# An antibody Fv against a DUF3168 domain-containing protein

The site on this DUF3168 domain-containing protein posed a problem of mixed chemistry: its strands and loops placed nonpolar side chains beside acidic and basic ones. A binder had to cover the former without stripping the latter of water and leaving them unpaired. None of these binders was made or assayed, and all structures and binding effects were predicted.

Target: MIDFLALAERMEEKGCGKCAKDIFVDTLPSDSSTGTVLRSSISGDKIDYELPGFMKATFRLIVRAANHAVGQEMLQKATDSLYIEQPTVVGNMNVRICRPITSPMVFPLSNGNLREFSVNMRIIYDEISSEEENNSISTTKIKRRKNGK

Starting Fv: VH: DVQLQESGPSLVKPSQTLSLTCSVTGDSVADHLWSWIRKFPGNRLEYMGYVYDEGFIYYNPSLKSRISITRDTSKNQYYLDLNSVTTEDTATYYCANDGLEYWGQGTLVTVSA VL: DIVLTQSPATLSVTPGNSVSLSCRASQSVDTQLHWYQQKSHESPRLLIKAASTLASGIPSRFSGSGSGTDFTLSINSVETEDFGMYFCQQSNKLPLTFGGGTKLEIK

The two are predicted to dock like this:
Amino acid sequence: MIDFLALAERMEEKGCGKCAKDIFVDTLPSDSSTGTVLRSSISGDKIDYELPGFMKATFRLIVRAANHAVGQEMLQKATDSLYIEQPTVVGNMNVRICRPITSPMVFPLSNGNLREFSVNMRIIYDEISSEEENNSISTTKIKRRKNGK
Amino acid sequence: DVQLQESGPSLVKPSQTLSLTCSVTGDSVADHLWSWIRKFPGNRLEYMGYVYDEGFIYYNPSLKSRISITRDTSKNQYYLDLNSVTTEDTATYYCANDGLEYWGQGTLVTVSA
Amino acid sequence: DIVLTQSPATLSVTPGNSVSLSCRASQSVDTQLHWYQQKSHESPRLLIKAASTLASGIPSRFSGSGSGTDFTLSINSVETEDFGMYFCQQSNKLPLTFGGGTKLEIK
């Protein structure tokens, strides 16, 4: 499963704003809010038979903004912050690829002058195993998120 | 791949409610906004409205509150209801995703006595 | 509502020649202008998004240009499968609106 909180933290580290203030998972705080949202796709994580042991998934990167130029810039920054083409650890994921697979789409919302700027992202990753409790190797190297906890 | 398919009656009598279903596969109705469009005889296209997350709903003012667009995320479907139809509502009805990139096949609805 | 006026209404062309289709908006739509092809008994097919970006799977003989109020769809070396209706559509303001269409037919 995609570790969206870790992706949001990476966006913060790369200057896309602050988690829980400018960067959100799934939803914004209100229908008049601006910001950047990472949203899961229900099409789901797929096992890639060409790459056994890896998850191949899609997620949406969405910017809500009132100004067209600001929204485009925010989406570009967010996209760039999550662009990965070399193996990179992000939270509980070993990410091999993360990149846009669509050109940006802009849609006017019914709430005033807000617009949504969005792109679909492809991510290919394997999950970092939970530590075996009987295994001493877990004592020093693994401070990653637990699977399922 | 996203696929959309319209279903519903092909013939509706004046003053009744036109009700259509859009069934979606390859994406979730809960994830983004979903649109209805119709094409009149003579090739005129009209955007009818959308349903979206967080209570965002849009209806074209030309439909003057006769329209309702709703969704059922458990069935992965969304719906069009158009009240008090007249022969002027005879058209091919399409469902489409938020970018209007993927469209259903369209369903012709004839409003006739 | 933003009115999109397409011209010409009908365009007759010999396969192999190039054509340009015009779409004029009643007010600025910035670059939020899209082009669709629709053949008889088919759904609209997205060709160009945001004035100039080629949609996935669309042949490179299609291209788009323009911003603001004046937009052009160009088809270089028209092929027999290109005949049909072409619509522009704007997404800058609600309601989304469509042009009246240009019919591309064999001469």
């Amino acid at each position: 499963m995609i570790d969206f909180l870790a992706l949001a933290e990476r966006m913060e580290e790369k200057g896309c704003g602050k988690c829980a203030k400018d960067i959100f998972v799934d939803t914004l705080p209100s229908d008049s809010s601006t910001g950047t949202v990472l949203r899961s796709s229900i099409s789901g994580d797929k096992i890639d038979y060409e790459l056994p042991g890896f998850m191949k998934a899609t997620f949406r990167l969405i910017v809500r903004a009132a100004n067209h130029a600001v929204g485009q810039e925010m989406l570009q920054k967010a996209t760039d912050s999550l662009y990965i083409e070399q193996p990179t650890v992000v939270g509980n994921m070993n990410v091999r690829i993360c990149r846009p697979i669509t050109s940006p789409m802009v849609f006017p919302l019914s709430n005033g002058n807000l617009r949504e700027f969005s792109v679909n992202m492809r991510i290919i990753y394997d999950e970092i195993s939970s530590e075996e409790e009987n295994n001493s190797i877990s004592t020093t190297k693994i401070k990653r998120r637990k699977n399922g906890k | 791949d996203v696929q959309l398919q319209e279903s519903g009656p092909s013939l509706v009598k004046p003053s009744q409610t036109l009700s259509l279903t859009c069934s979606v596969t390859g994406d979730s109705v809960a994830d983004h906004l979903w649109s209805w469009i119709r094409k009149f005889p003579g090739n005129r296209l009209e955007y009818m409205g959308y349903v979206y997350d967080e209570g965002f709903i849009y209806y074209n003012p030309s439909l003057k509150s006769r329209i309702s667009i709703t969704r059922d995320t458990s069935k992965n479907q969304y719906y069009l209801d158009l009240n008090s139809v007249t022969t002027e509502d005879t058209a091919t009805y399409y469902c489409a995703n938020d970018g209007l990139e993927y469209w259903g096949q369209g369903t012709l609805v004839t409003v006739s006595a | 509502d933003i009115v999109l006026t397409q011209s010409p209404a009908t365009l007759s062309v010999t396969p192999g020649n190039s054509v340009s289709l015009s779409c004029r908006a009643s007010q600025s739509v910035d670059t939020q202008l899209h082009w669709y092809q629709q053949k008889s008994h088919e759904s609209p097919r997205l060709l160009i998004k945001a004035a100039s970006t080629l949609a996935s799977g669309i042949p490179s003989r299609f291209s788009g240009s323009g911003s603001g109020t004046d937009f052009t769809l160009s088809i270089n070396s028209v092929e027999t499968e290109d005949f049909g209706m072409y619509f522009c559509q704007q997404s800058n303001k609600l309601p989304l609106t469509f042009g009246g269409g240009t019919k591309l037919e064999i001469k």

Numbering runs sequentially along each chain. Binder residues are labelled VH or VL, and unlabelled residues belong to the target. Each design was built on and compared with the baseline, the best design up to that point, beginning with the starting Fv.

## Around the target's F107–S110 segment

Mutation of L to F at VL position 94 made the modelled interface deteriorate sharply. This CDR-L3 leucine had rested against P108, L109 and S110, and the variant could not be placed reliably. A rigid aromatic ring may have fitted poorly where the branched side chain had sat.

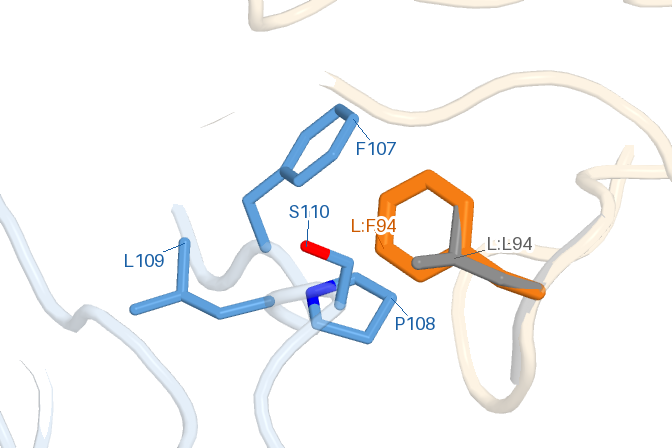
L to F at VL position 94, overlaid on the baseline pose near F107, P108, L109 and S110, with the old side chain gray, the new one orange and target residues blue. Only one of the repeated predictions is pictured each time, with dashes for its possible hydrogen bonds; a bond that most other predictions lack is treated as absent in the text.

With L to S at VH position 33 and Y to R at VH position 52, the modelled interface deteriorated severely. VH L33 (CDR-H1) had contacted F107, while VH Y52 (CDR-H2) had hydrogen-bonded to R39 and E116 and lain against L109. No dependable pose emerged. Lost nonpolar surface and a positive charge near R39 were both plausible causes.

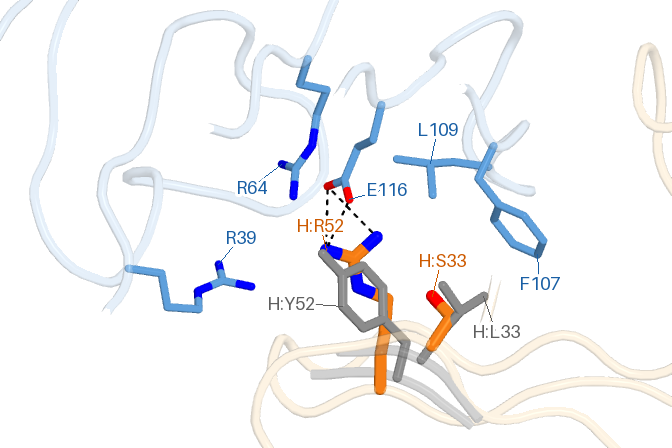
L to S at VH position 33 and Y to R at VH position 52, with R39, R64, F107, L109 and E116.

The next design combined S to P at VH position 28 with L to K at VL position 94, and the modelled interface deteriorated greatly. VH S28 (CDR-H1) had touched I42, but the variant's own contacts were uncertain. Proline may have strained its loop, or lysine may have matched the P108–S110 surface poorly.

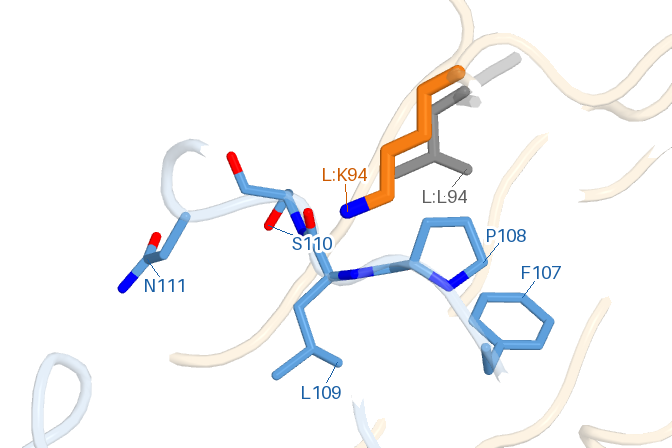
L to K at VL position 94, overlaid on the baseline pose beside target residues F107 to N111.

A large deterioration of the modelled interface followed Y to H at VH position 50. The CDR-H2 tyrosine had lain against F107 and hydrogen-bonded to both the backbone and side chain of S110. No convincing pose was found, perhaps because the smaller, more polar histidine covered F107 less well and lacked the same reach.

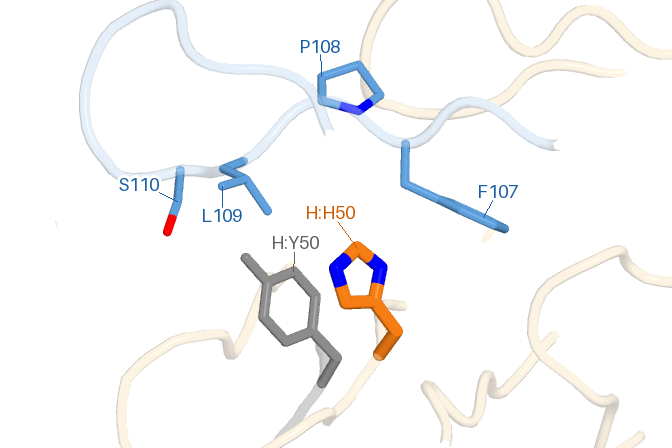
Y to H at VH position 50, with F107, P108, L109 and S110.

Changing Y to I at VH position 58, also in CDR-H2, caused the modelled interface to deteriorate markedly. The tyrosine had packed against S110, and the variant's placement was unreliable. Isoleucine offered neither the flat ring nor its hydroxyl, although one lost contact hardly explained so large an effect.

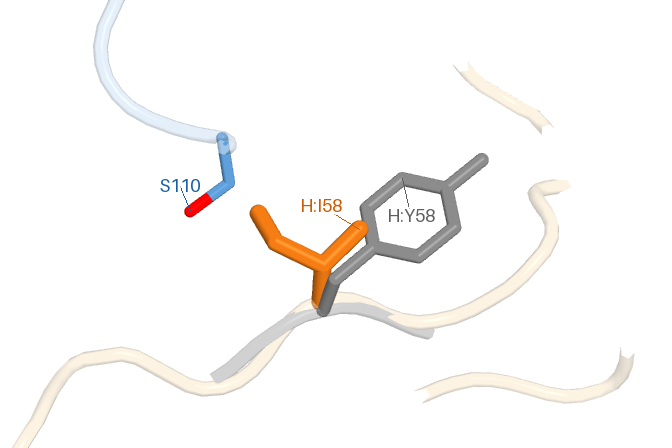
Y to I at VH position 58, overlaid on the baseline pose next to S110.

## The strand face and its flanking charges

The modelled interface improved with D to E at VH position 98 and S to R at VL position 91. In CDR-H3, VH E98 kept the aspartate's contact with M105 and formed a salt bridge with R60, plausibly through its extra methylene, despite lying near the like-charged E116. In CDR-L3, VL R91 packed against F107, whereas the serine had only grazed V106, P108 and R115. VH D53 also gained a salt bridge with R64. Neither mutation could be credited alone, and both entered the baseline.

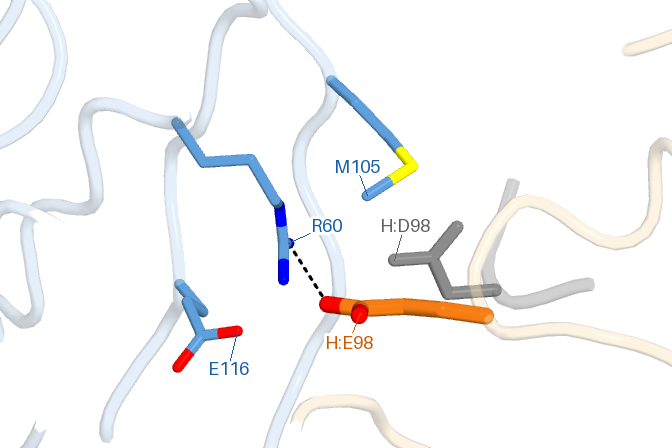
D to E at VH position 98, with R60, M105 and E116.

When L to Y at VH position 33 accompanied Y to F at VH position 58, the modelled interface deteriorated steeply. The original residues had contacted F107 and S110, respectively, and no trustworthy pose remained. A bulky ring might have crowded F107, or the hydroxyl of VH Y58 might have mattered.

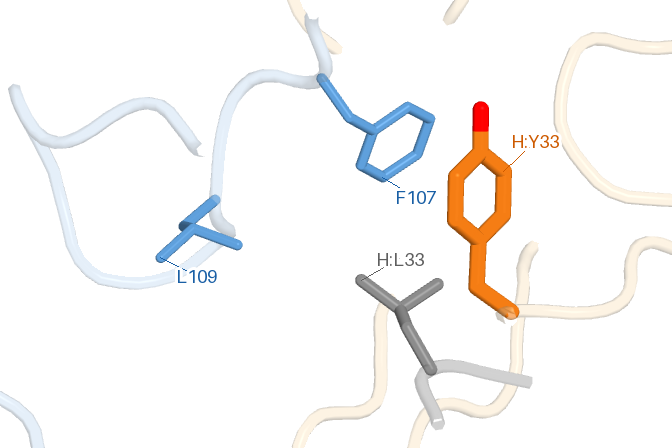
L to Y at VH position 33, with F107 and L109.

On its own, L to R at VH position 33 left the modelled interface about level. Arginine preserved the F107 contact and added a salt bridge with E116, but the pose shifted. VH A30 replaced VH S28 against I42, and VH D31 gained hydrogen bonds to S41 and the I42 backbone while losing one to R39. VH Y50 lost its bond to the S110 backbone. Gains and losses apparently cancelled, and the baseline was unchanged.

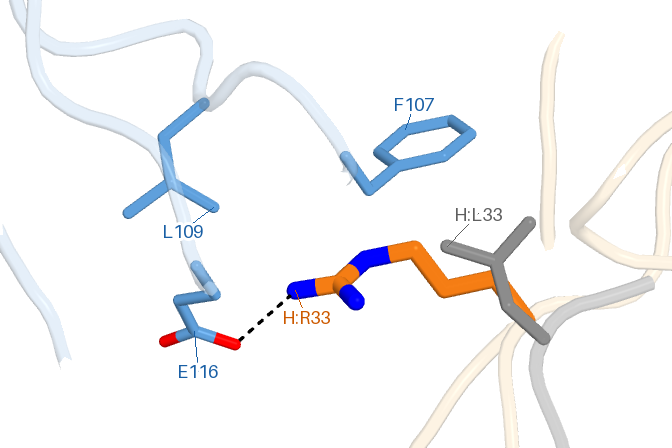
L to R at VH position 33, with the baseline binder overlaid on the new pose near F107, L109 and E116.

## The H68 and R115 edge

Mutation of N to E at VL position 92 improved the modelled interface. In the baseline, this CDR-L3 residue had only hydrogen-bonded to R115 through its backbone. Glutamate kept that bond, added a salt bridge with R115, and both packed against and hydrogen-bonded to H68. Its length and charge appeared to suit the two partners, and it was carried forward.

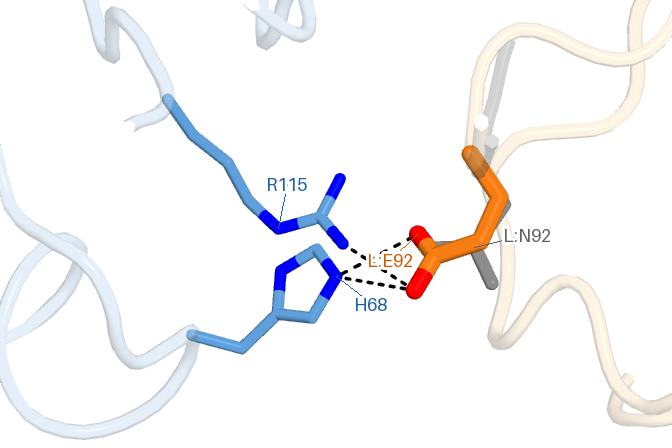
N to E at VL position 92, with H68 and R115.

Pairing E to N at VH position 54 with E to G at VL position 92 made the modelled interface deteriorate substantially. VL G92 retained only the backbone bond to R115, giving up the salt bridge and H68 contacts. VH E54 (CDR-H2), by then, merely brushed S30, as its replacement did T27, and VH F56 lost contact with L109. The missing VL glutamate seemed the likelier cause, though it was not isolated.

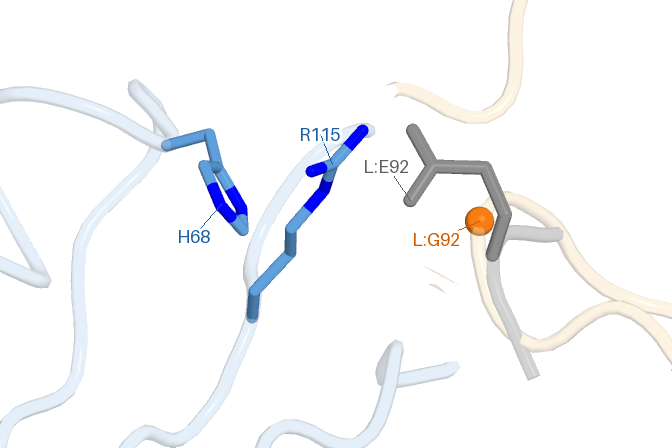
E to G at VL position 92, with H68 and R115.

## CDR-H3 and the neighbouring loops

After G to D at VH position 99, the modelled interface deteriorated. The glycine had scarcely reached M105; aspartate packed against it, but VH E98 lost its own contact there. The exchange may have been unfavourable because it put a second acid in CDR-H3, against a nonpolar side chain.

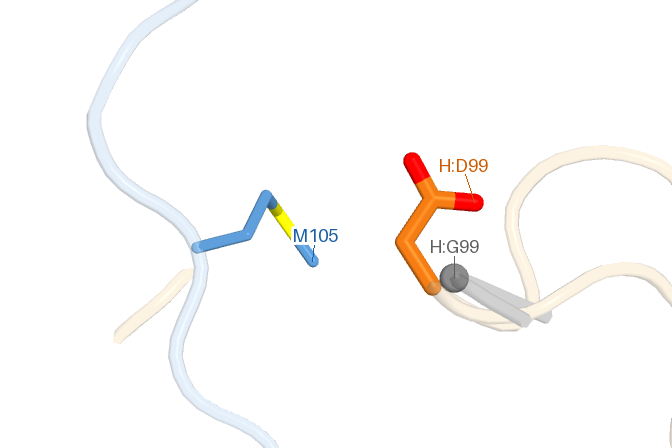
G to D at VH position 99, with M105.

The design with G to S at VH position 55 and E to F at VH position 98 showed a severe deterioration of the modelled interface. VH G55 (CDR-H2) had made a backbone hydrogen bond to N111, and VH E98 had engaged R60 and M105. The variant had no reliable pose. Phenylalanine could not supply the salt bridge, and serine may have disfavoured a backbone conformation open to glycine.

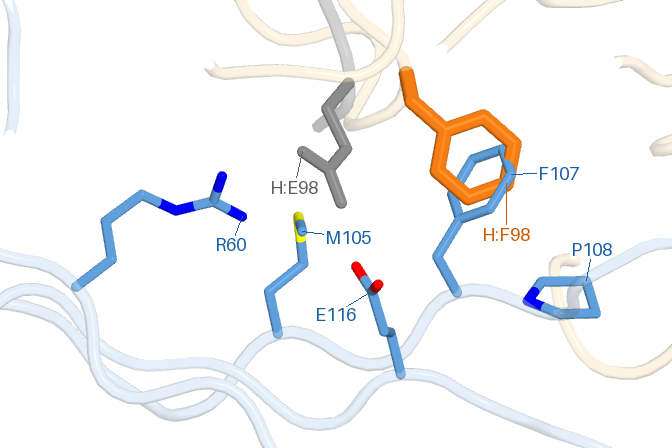
E to F at VH position 98, overlaid on the baseline pose with R60, M105, F107, P108 and E116.

Together, L to R at VH position 33 and Q to E at VL position 32 improved the modelled interface. VH R33 again kept the F107 contact and paired with E116. VL E32 (CDR-L1) retained the glutamine's contact with V106 but not with H68. VH Y52 exchanged its L109 contact and E116 hydrogen bond for packing against R39, and VH Y50 lost its bond to the S110 backbone. VH F56 gained contact with target D31, and VH E98 with F107.

Because the arginine alone had been neutral on an earlier baseline, the benefit may have depended on VL E32, on VL E92 or on the combination. Both new mutations were retained.

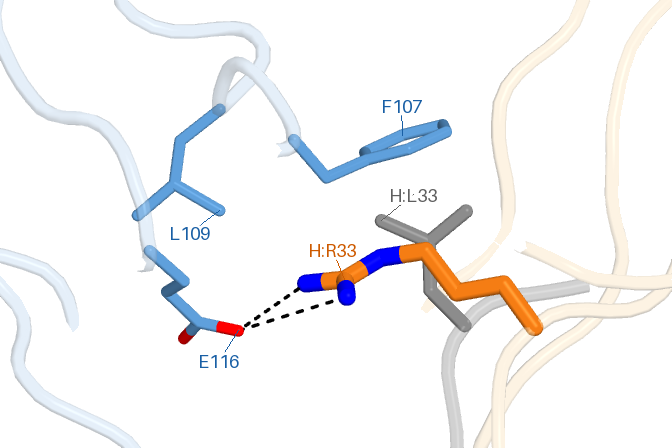
L to R at VH position 33, with F107, L109 and E116.

## CDR-H2 and CDR-L3 side chains

Replacing Y with R at VH position 50 caused a large deterioration of the modelled interface. The tyrosine's remaining contact had been with F107, and the variant could not be positioned with confidence. Taken with the histidine result, this suggested that the position needed a large, uncharged aromatic ring.

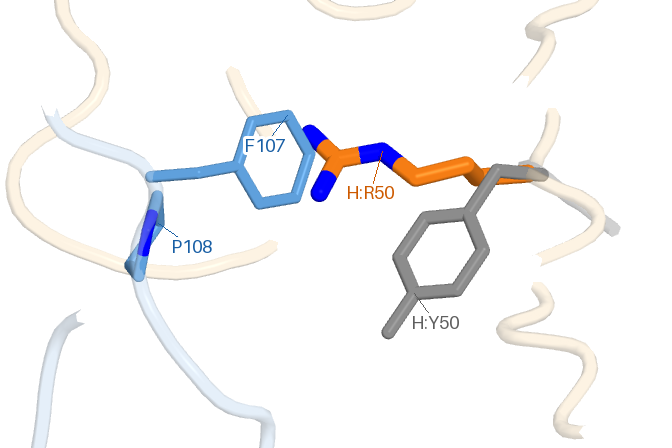
Y to R at VH position 50, overlaid on the baseline pose near F107 and P108.

With F to H at VH position 56, the modelled interface improved. The CDR-H2 phenylalanine had simply lain against target D31, whereas histidine hydrogen-bonded to it. A polar ring was probably the better neighbour for a carboxylate, and this design became the baseline.

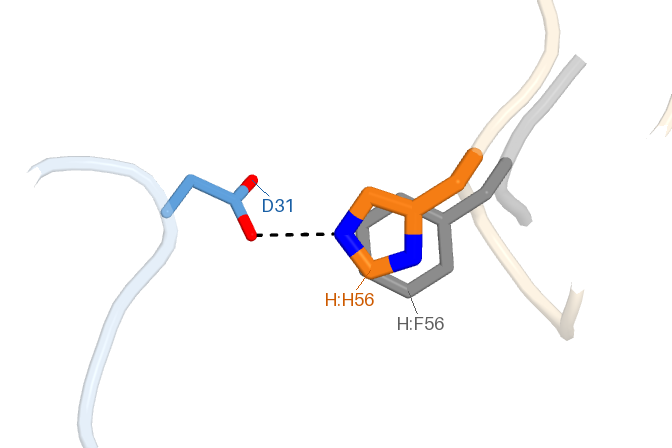
F to H at VH position 56, with target D31.

Mutation of R to I at VL position 91 made the modelled interface deteriorate. In this baseline the arginine only skimmed V106 and P108. Isoleucine packed against F107, as VL L94 now did, and VL E32 regained contact with H68, while VH E98 lost M105. The added contacts did not explain the decline; the arginine may have helped balance nearby binder acids.

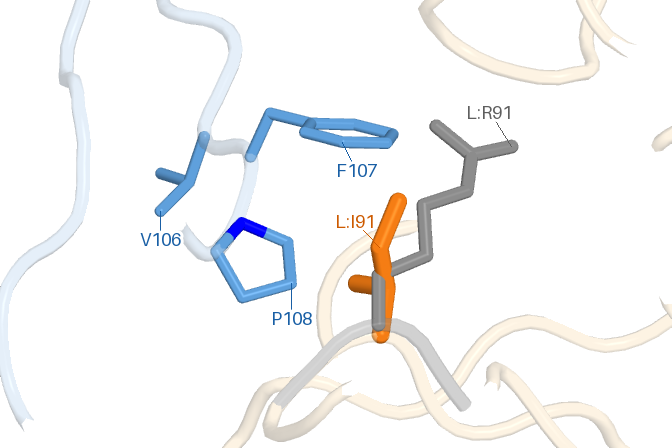
R to I at VL position 91, with V106, F107 and P108.

## What the site asked of a binder

The best design carried VH R33, H56 and E98 and VL E32, R91 and E92. Its modelled interface was confidently placed and greatly improved over the start.

Final Fv: VH: DVQLQESGPSLVKPSQTLSLTCSVTGDSVADHRWSWIRKFPGNRLEYMGYVYDEGHIYYNPSLKSRISITRDTSKNQYYLDLNSVTTEDTATYYCANEGLEYWGQGTLVTVSA VL: DIVLTQSPATLSVTPGNSVSLSCRASQSVDTELHWYQQKSHESPRLLIKAASTLASGIPSRFSGSGSGTDFTLSINSVETEDFGMYFCQQREKLPLTFGGGTKLEIK

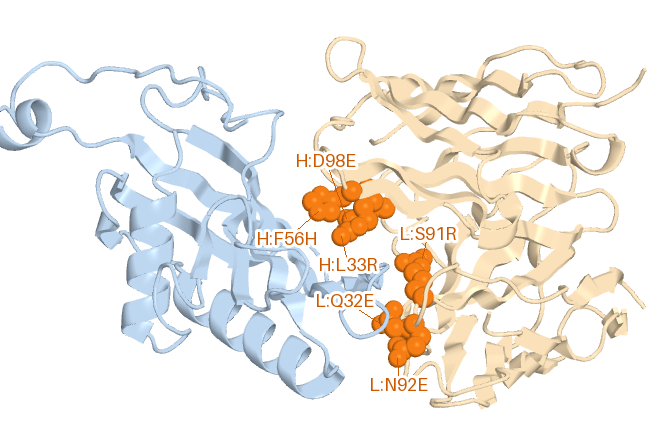
The whole final complex, with the target pale blue, the binder pale orange and side chains differing from the start as orange spheres.

The predictions favoured a closely fitted cover over F107–S110, supplied by the aromatic VH Y50 and the aliphatic VL L94 and L96, with VH Y58 preserved. Around it they favoured matched polar partners: a long acid at VL position 92 for R115 and H68, and a hydrogen-bonding ring at VH position 56 for target D31. VH E98 paired with R60 and VH R33 with E116, although each was adopted alongside another mutation, VL R91 and VL E32 respectively. VH Y52 and D53 held R39 in the final model.

The predictions disfavoured histidine or arginine at VH position 50, isoleucine at VH position 58 or VL position 91, phenylalanine at VL position 94 and aspartate at VH position 99. Extra packing alone was a poor guide, since the two single mutations that clearly improved the modelled interface both gave a charged target residue a better polar partner.